The binder, a nanobody, covers a surface of helices and loops on an AAA family ATPase from Gammaproteobacteria, where acidic side chains lie near leucines, aromatic rings and polar loop residues. Nothing here has been made or assayed: all structures and outcomes are computed.

Target: MKRVLIIGNSGSGKSWLSSRLSSLLQVKEVNLDSVVWEPGGYNQKRSQESIDRELEKLSTESSWVVEGVFGALAEKLVSSADTLIFLDLDWPLCEQSLLSRGSESSKQLDHELAEENFRALLKWASEYGSRTSKSSREFHHHLYAGFKGTKLHFTTREEVNAYVVSATC

Starting nanobody: QVQLVESGGGVVQPGRSLRLSCAASGFTFRENLMGWYRQAPGKQRELVAYIRPGGGRTRYADSVKGRFTISRDNSKNTMYLQMNSLKPEDTAVYYCARIVLDHIRRVYWGQGTQVTVSS

Co-folded model of the target and the binder:
């Protein structure tokens, strides 16, 4: 297991799992959000050329853990991955995690904008199962079903936790 | 093509005033949340003030509240920052920003204008 791609809804635990696997495998960790948005600043979108260049660079590297909800970007990396993990948790579990993280929003001036953005995130994440975009459950399942390498499908947090425990042993 | 062009920066003494302007193009200005960010040397870029679409609600960072006033002229696609009672700690590059709030907050910045407050 050298090139691991993790997909799933917002709040499904992708970043938690990515961090554990990155540490266990001693490989770099990449969030697909960082490929889409300019580093070091607020969410300034990169040009399509820059996004494609970054994905192409990742596709030629020997080892990584990449996680994200953006199925369009994940689709471009799937042929370079040796392992695909689908965190297919039900919405109530994802919602619970998002609500917990929302309590850690920015303070001061940024607070009102952070709250509005968080409400938009909750709405968008709640539509994961009904959307038809490439950032949907349907598309993530499509990537998973067609994947020919090592693949793992988790629907509960207990399964994910057990996987991490067994990987450390 | 989205463009945000700041002007009005300069070097001033403490206690003086400056007015920054931001000329916007390439999007429907009046429908967009706009703001001013600043970045002091060695510090992260921070939100100073914002103004909602249609000349709506304004908000300010505590450090500038009562001294700075954000405004917009939708007929000229221009946003302003009136900076009164300037202090050395206001020294920074000031950025005009278009703020898009969806499931990921997106911020589009201009090139920035330098404001230096020194005795």
């Amino acid at each position: 297991m050298k090139r691991v791609l993790i997909i799933g809804n917002s709040g499904s635990g992708k970043s938690w799992l990515s961090s554990r696997l990155s540490s266990l495998l001693q490989v770099k960790e990449v969030n697909l959000d960082s490929v889409v948005w300019e580093p070091g600043g607020y969410n300034q979108k990169r040009s399509q050329e820059s996004i494609d260049r970054e994905l192409e660079k990742l596709s030629t590297e020997s080892s990584w853990v990449v996680e994200g909800v953006f199925g369009a970007l994940a689709e471009k990396l799937v042929s370079s991955a040796d392992t695909l993990i689908f965190l297919d948790l039900d919405w109530p579990l994802c919602e619970q995690s998002l609500l917990s993280r929302g309590s850690e929003s920015s303070k001061q001036l940024d607070h009102e904008l952070a709250e509005e953005n968080f409400r938009a995130l909750l709405k968008w994440a709640s539509e994961y199962g009904s959307r038809t975009s490439k950032s949907s459950r349907e598309f993530h399942h499509h990537l998973y079903a067609g994947f020919k390498g090592t693949k793992l499908h988790f629907t509960t947090r207990e399964e994910v936790n057990a996987y991490v425990v067994s990987a450390t042993c | 093509q989205v463009q945000l062009v700041e002007s009005g920066g300069g070097v001033v003494q403490p206690g003086r005033s400056l007015r920054l302007s931001c000329a916007a193009s390439g999007f429907t200005f009046r429908e967009n949340l706009m703001g001013w960010y600043r970045q002091a040397p060695g510090k992260q870029r921070e939100l100073v003030a914002y103004i909602r679409p249609g000349g709506g609600r304004t908000r300010y960072a505590d450090s500038v509240k009562g001294r700075f006033t954000i405004s917009r002229d939708n007929s000229k696609n221009t946003m302003y920052l009136q900076m009164n009672s300037l202090k050395p700690e206001d020294t920074a590059v000031y950025y005009c920003a278009r703020i898009v709030l969806d499931h990921i907050r997106r911020v589009y910045w201009g090139q920035g204008t330098q404001v230096t407050v020194s005795s």

Numbering runs sequentially along each chain, not by an antibody scheme. Initially, the binder's CDR2 loop faces target E112, L113 and E116, while CDR3 reaches target W37, N43, F70 and W124. Every replacement is in the binder, and each round is compared with the template, the best design so far.

## Round 1

Problem: Is the Y50I, R52N variant a stronger binder than the template?

Solution: No, it is predicted to be far weaker. Y50 rests against target L109 and L113 and hydrogen-bonds to E112, while R52 forms a salt bridge with target E116. The variant cannot be placed reliably, but losing both hydroxyl and charge plausibly hurts beside these glutamates.

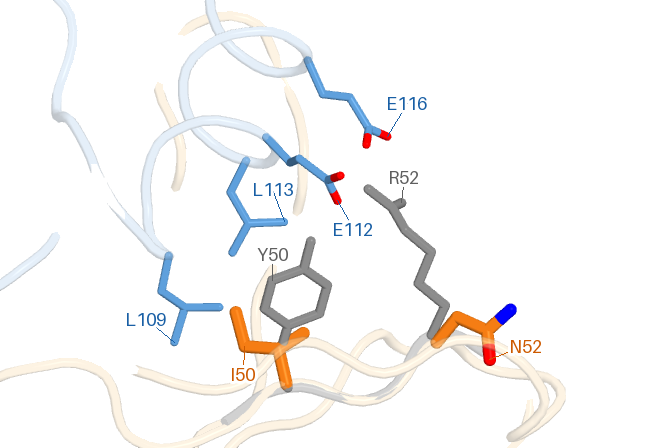
Y50I and R52N overlaid on the template's pose, with old side chains gray, new ones orange, and target L109, E112, L113 and E116 blue. Dashes in these pictures mark polar contacts in a single prediction; only those that persist from model to model count as bonds in the text.

## Round 2

Problem: Should R52H with R59N be avoided?

Solution: Yes, predicted binding drops sharply. The arginines pair with target E116 and E112, respectively. No dependable structure emerges, though shorter, largely neutral side chains probably cannot replace those salt bridges.

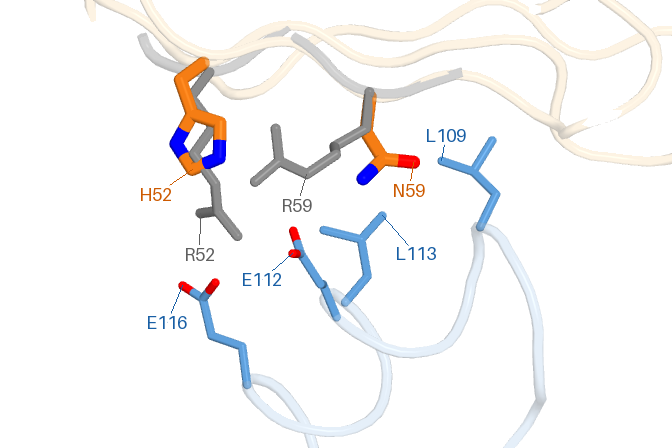
R52H and R59N overlaid on the template's pose, near target E112 and E116.

## Round 3

Problem: Do R59I and R106H make the nanobody bind better?

Solution: No, it is expected to bind worse. Isoleucine cannot keep the salt bridge from R59 to target E112, and histidine may fit target W37 and N43 less well than R106. The new contacts are uncertain.

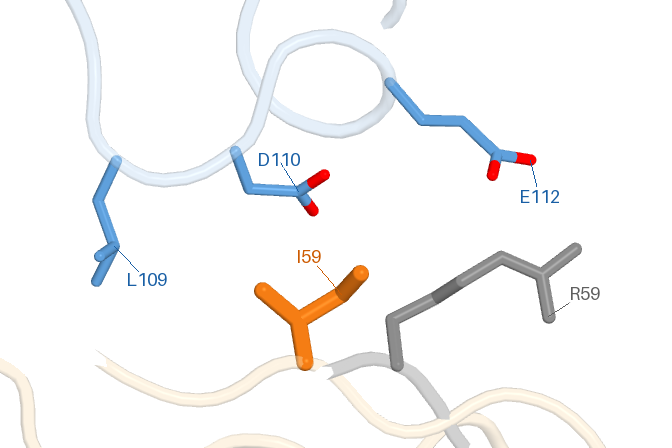
R59I beside target L109, D110 and E112.

## Round 4

Problem: How would I99L and R106G change the interaction?

Solution: They would greatly weaken it, by prediction. I99 only grazes target L113, whereas R106 lies against target W37 and N43. Glycine removes that side chain and may loosen CDR3, although the variant's placement is unresolved.

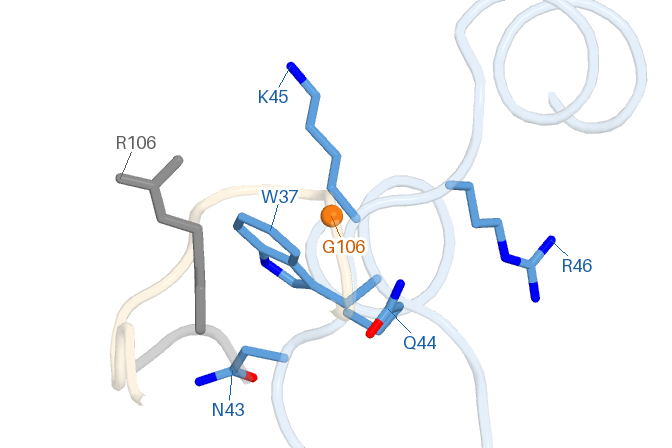
R106G overlaid on the template's pose, near target W37, N43 and K45.

## Round 5

Problem: Do R105Y and V107I affect binding?

Solution: They seem to: predicted binding improves greatly. R105 pairs with target D110 and touches N117. Y105 gives up that salt bridge but keeps a backbone hydrogen bond to target N43, adds hydrogen bonds to N117 and S106, and nestles against N43, S106, Q108 and L109. A hydroxyl-tipped ring plausibly suits these partly polar loops, while binder R59 takes over the pairing with target D110.

I107 loses valine's backbone bond to target N43 and only brushes Y42 and Q108. Neither replacement is tested alone, and both enter the template.

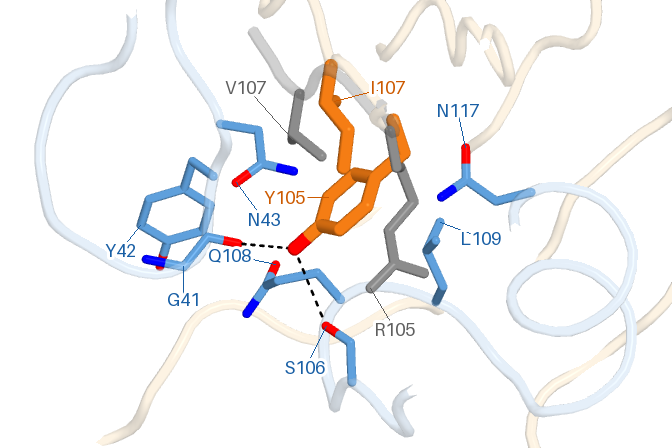
R105Y and V107I among target Y42, N43, S106, Q108, L109 and N117.

## Round 6

Problem: Is the Y50K, R59K variant a stronger binder than the template?

Solution: No, it is modelled as much weaker. Y50 contacts target D110, E112 and L113, and R59 bridges target D110 and E112. The variant has no trustworthy pose, but positive charge alone appears insufficient: lysine lacks both tyrosine's ring and arginine's broad hydrogen-bonding tip.

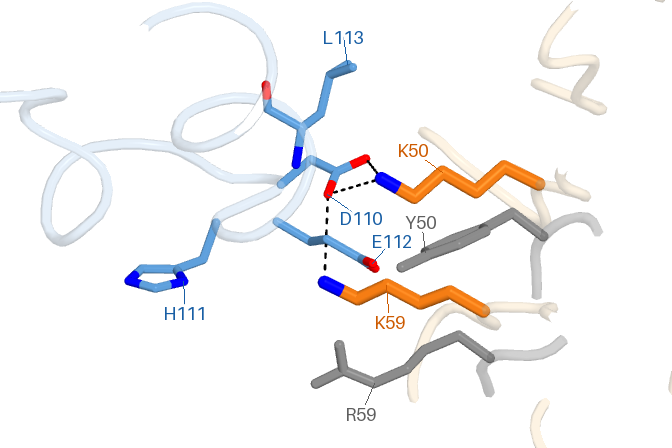
Y50K and R59K beside target D110, E112 and L113.

## Round 7

Problem: Should I104L with I107V be avoided?

Solution: Yes, as a pair, since computed binding drops. I104 touches target W37, and leucine adds F70; binder position 107 makes only glancing contacts either way. Elsewhere, binder R52 and R57 lose salt bridges to target E112, and binder Y37 loses its hydrogen bond to target Q108. These losses may outweigh the added packing.

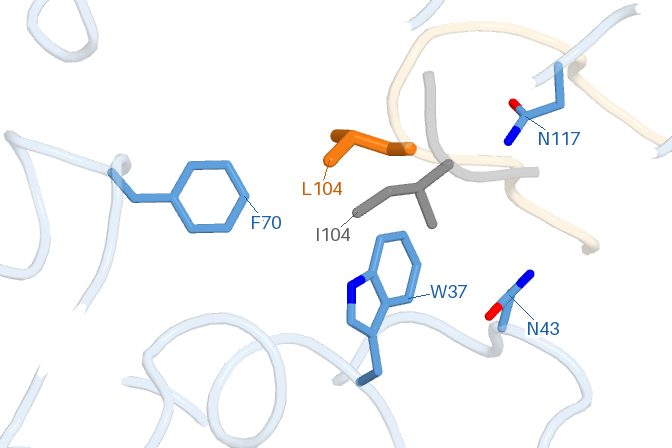
I104L near target W37, N43, F70 and N117.

## Round 8

Problem: Do H103Y and I104L make the nanobody bind better?

Solution: Yes, predicted binding goes up. Y103 keeps histidine's contacts with target L121 and W124 and adds F70, which binder L104 now also reaches alongside target W37. Fuller coverage of this hydrophobic patch is a likely benefit. I107 gains a backbone hydrogen bond to target N43, although Y105 loses one to target N117.

Both replacements are kept. Since I104L also appears in round 7, its value may depend on its companions.

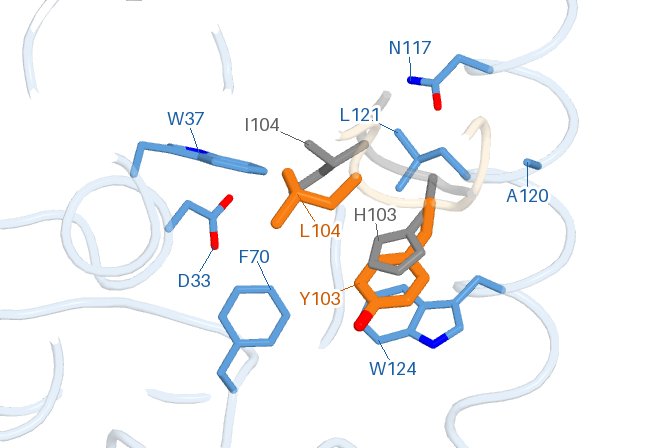
H103Y and I104L among target W37, F70, L121 and W124.

## Round 9

Problem: How would R52L and Y103I change the interaction?

Solution: They are expected to weaken it severely. Leucine cannot reproduce the salt bridges from R52 to target E112 and E116, and isoleucine offers less surface than Y103 to target F70, L121 and W124. Without a reliable pose, either could be responsible.

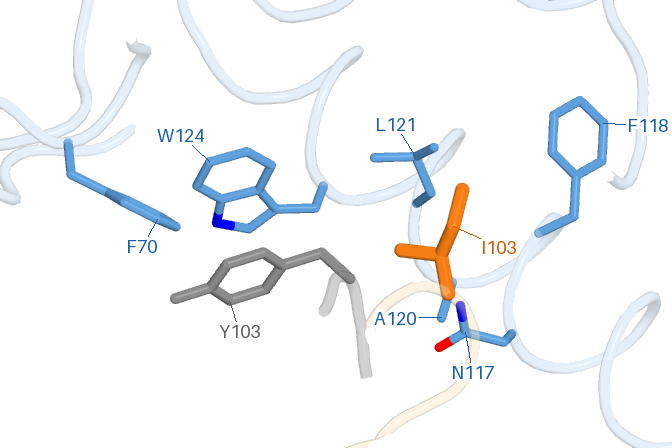
Y103I overlaid on the template's pose, near target F70, L121 and W124.

## Round 10

Problem: Do L104I and I107V affect binding?

Solution: They seem to: modelled binding weakens greatly. I104 keeps target W37 but trades F70 for N43. V107 bonds to the backbone of target Y42 instead of N43, and binder Q39 and W109 lose their hydrogen bonds to that tyrosine. Small changes in shape apparently shift how the loops align.

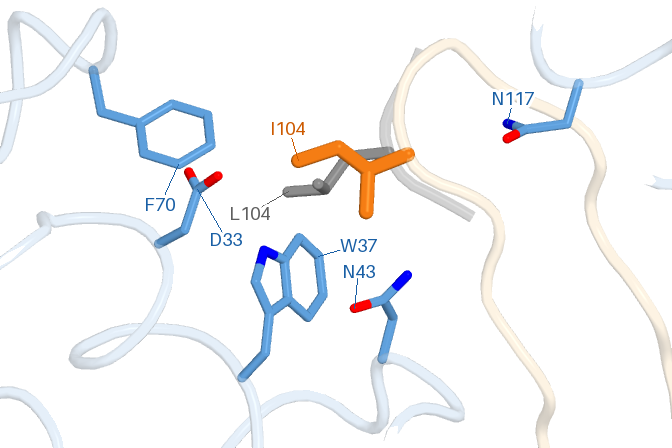
L104I near target W37, N43 and F70.

## Round 11

Problem: Is the D102H, Y105Q variant a stronger binder than the template?

Solution: No, it is predicted to be far weaker. Position 102 only skims the target with either side chain. Q105 still touches target N43, L109 and N117 but lacks tyrosine's hydrogen bonds to N43 and S106, which may be the more important change.

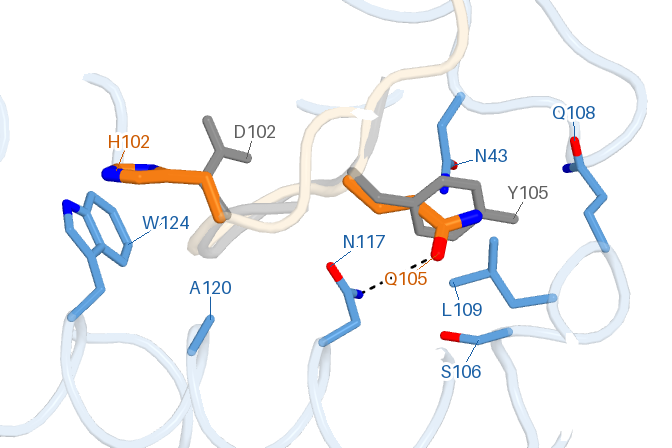
D102H and Y105Q near target N43, S106, N117 and A120.

## Round 12

Problem: Should Y50N with D102Q be avoided?

Solution: Yes, computed binding falls steeply. D102 hardly meets the target, whereas Y50 hydrogen-bonds to target E112 and leans on L113. Asparagine is probably too short to do both, though the variant's contacts cannot be established.

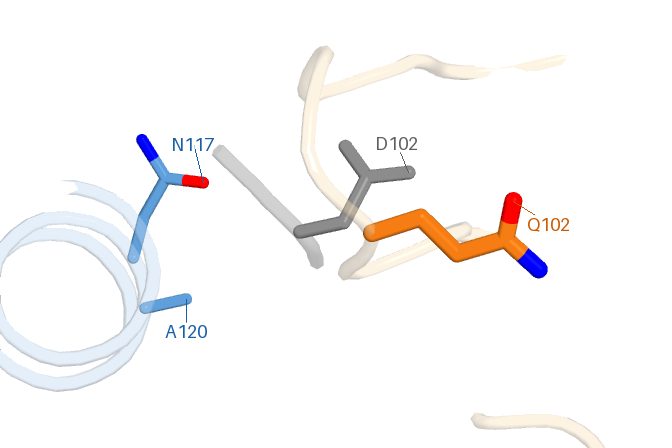
D102Q overlaid on the template's pose, near target N117 and A120.

## Round 13

Problem: Do R52Y and R57L make the nanobody bind better?

Solution: No, it is expected to bind far worse. Both arginines pair with target E112, and R52 also with target E116. The pose is uncertain, but neutral replacements presumably leave these acids short of partners.

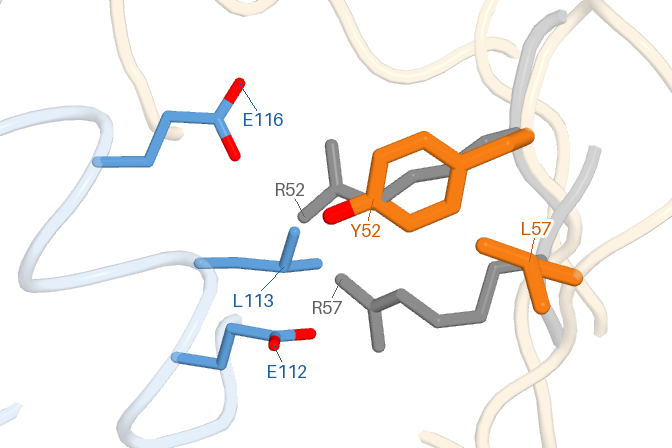
R52Y and R57L overlaid on the template's pose, near target E112, L113 and E116.

## Round 14

Problem: How would Y103V and L104I change the interaction?

Solution: They would weaken it, according to the prediction. V103 retains target L121 and W124 but loses F70, suggesting that tyrosine's reach matters. I104 keeps target W37 and F70 and adds D33, so its own contacts do not explain the decline. Binder R106 also ends up near target K45, a potentially repulsive meeting of positive charges.

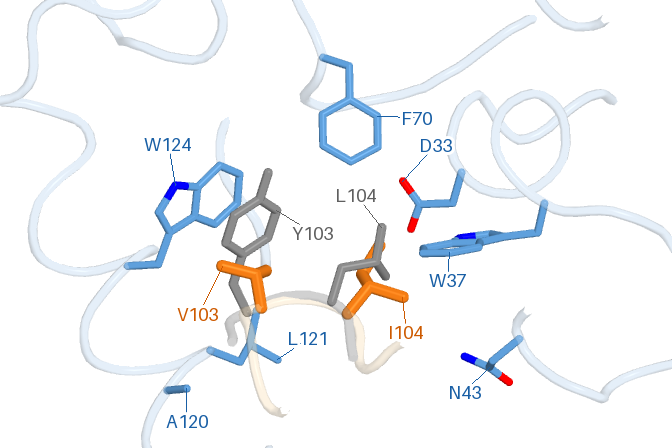
Y103V and L104I among target D33, W37, F70, L121 and W124.

## Round 15

Problem: Do D102S and R106W affect binding?

Solution: They seem to: predicted binding improves. Where D102 merely grazes target N117 and A120, S102 makes a backbone hydrogen bond to that asparagine. R106 rests on target W37, while W106 lies against target K45, where a neutral ring can cover the lysine without repulsion. Binder L104 gains contact with target D33, and the backbone bond of Y105 moves from target N43 to W37. Either replacement may help, and both join the template.

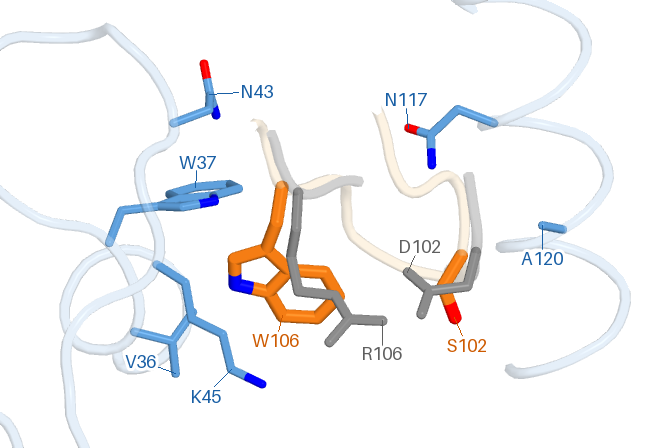
D102S and R106W near target W37, K45, N117 and A120.

## Round 16

Problem: Is the L104F, I107L variant a stronger binder than the template?

Solution: No, it is computed to be much weaker. F104 still touches target D33, W37 and F70, and L107 still touches target Q108. However, binder positions 104, 105 and 107 lose backbone hydrogen bonds to target N117, W37 and N43, respectively. Extra bulk or altered branching may unseat CDR3.

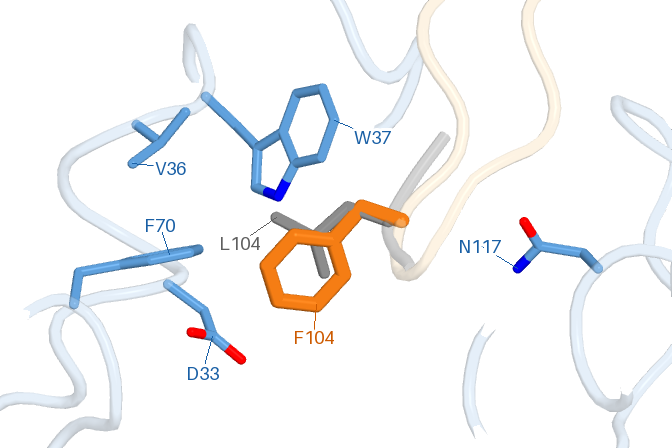
L104F among target D33, W37, F70 and N117.

## The best design

The round 15 variant is best overall, with far better predicted binding than the start. It carries D102S, H103Y, I104L, R105Y, R106W and V107I.

Final nanobody: QVQLVESGGGVVQPGRSLRLSCAASGFTFRENLMGWYRQAPGKQRELVAYIRPGGGRTRYADSVKGRFTISRDNSKNTMYLQMNSLKPEDTAVYYCARIVLSYLYWIYWGQGTQVTVSS

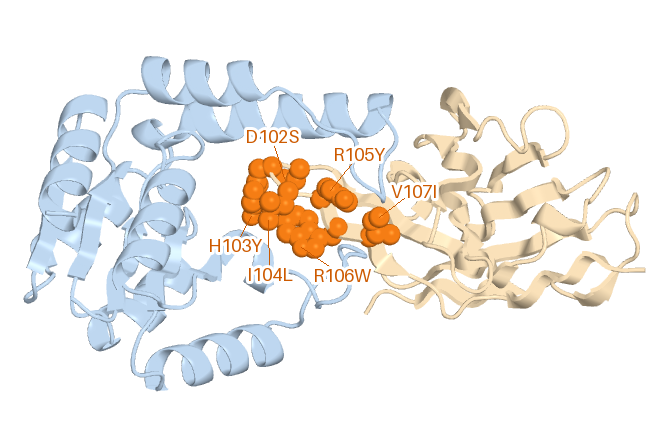
The final complex, with the target pale blue, the binder pale orange and side chains that differ from the start as orange spheres.

## What this target wants

Because replacements come in pairs, individual preferences are inferences. In CDR2, the predictions favor Y50 for packing on target L113 and hydrogen bonding to E112, with binder arginines at 52, 57 and 59 facing the acidic patch of target E112 and E116.

In CDR3, they favor aromatic Y103 and aliphatic L104 over target W37, F70, L121 and W124, and the ring and hydroxyl of Y105 near target N43. Small S102 and branched I107 accompany backbone bonds to target N117 and N43, while W106 offers target K45 a broad, neutral face.

The predictions argue against removing CDR2 arginines, replacing the tyrosines at 50, 103 or 105 with nonaromatic residues, putting glycine at 106, or treating similar hydrophobic side chains at 104 and 107 as interchangeable.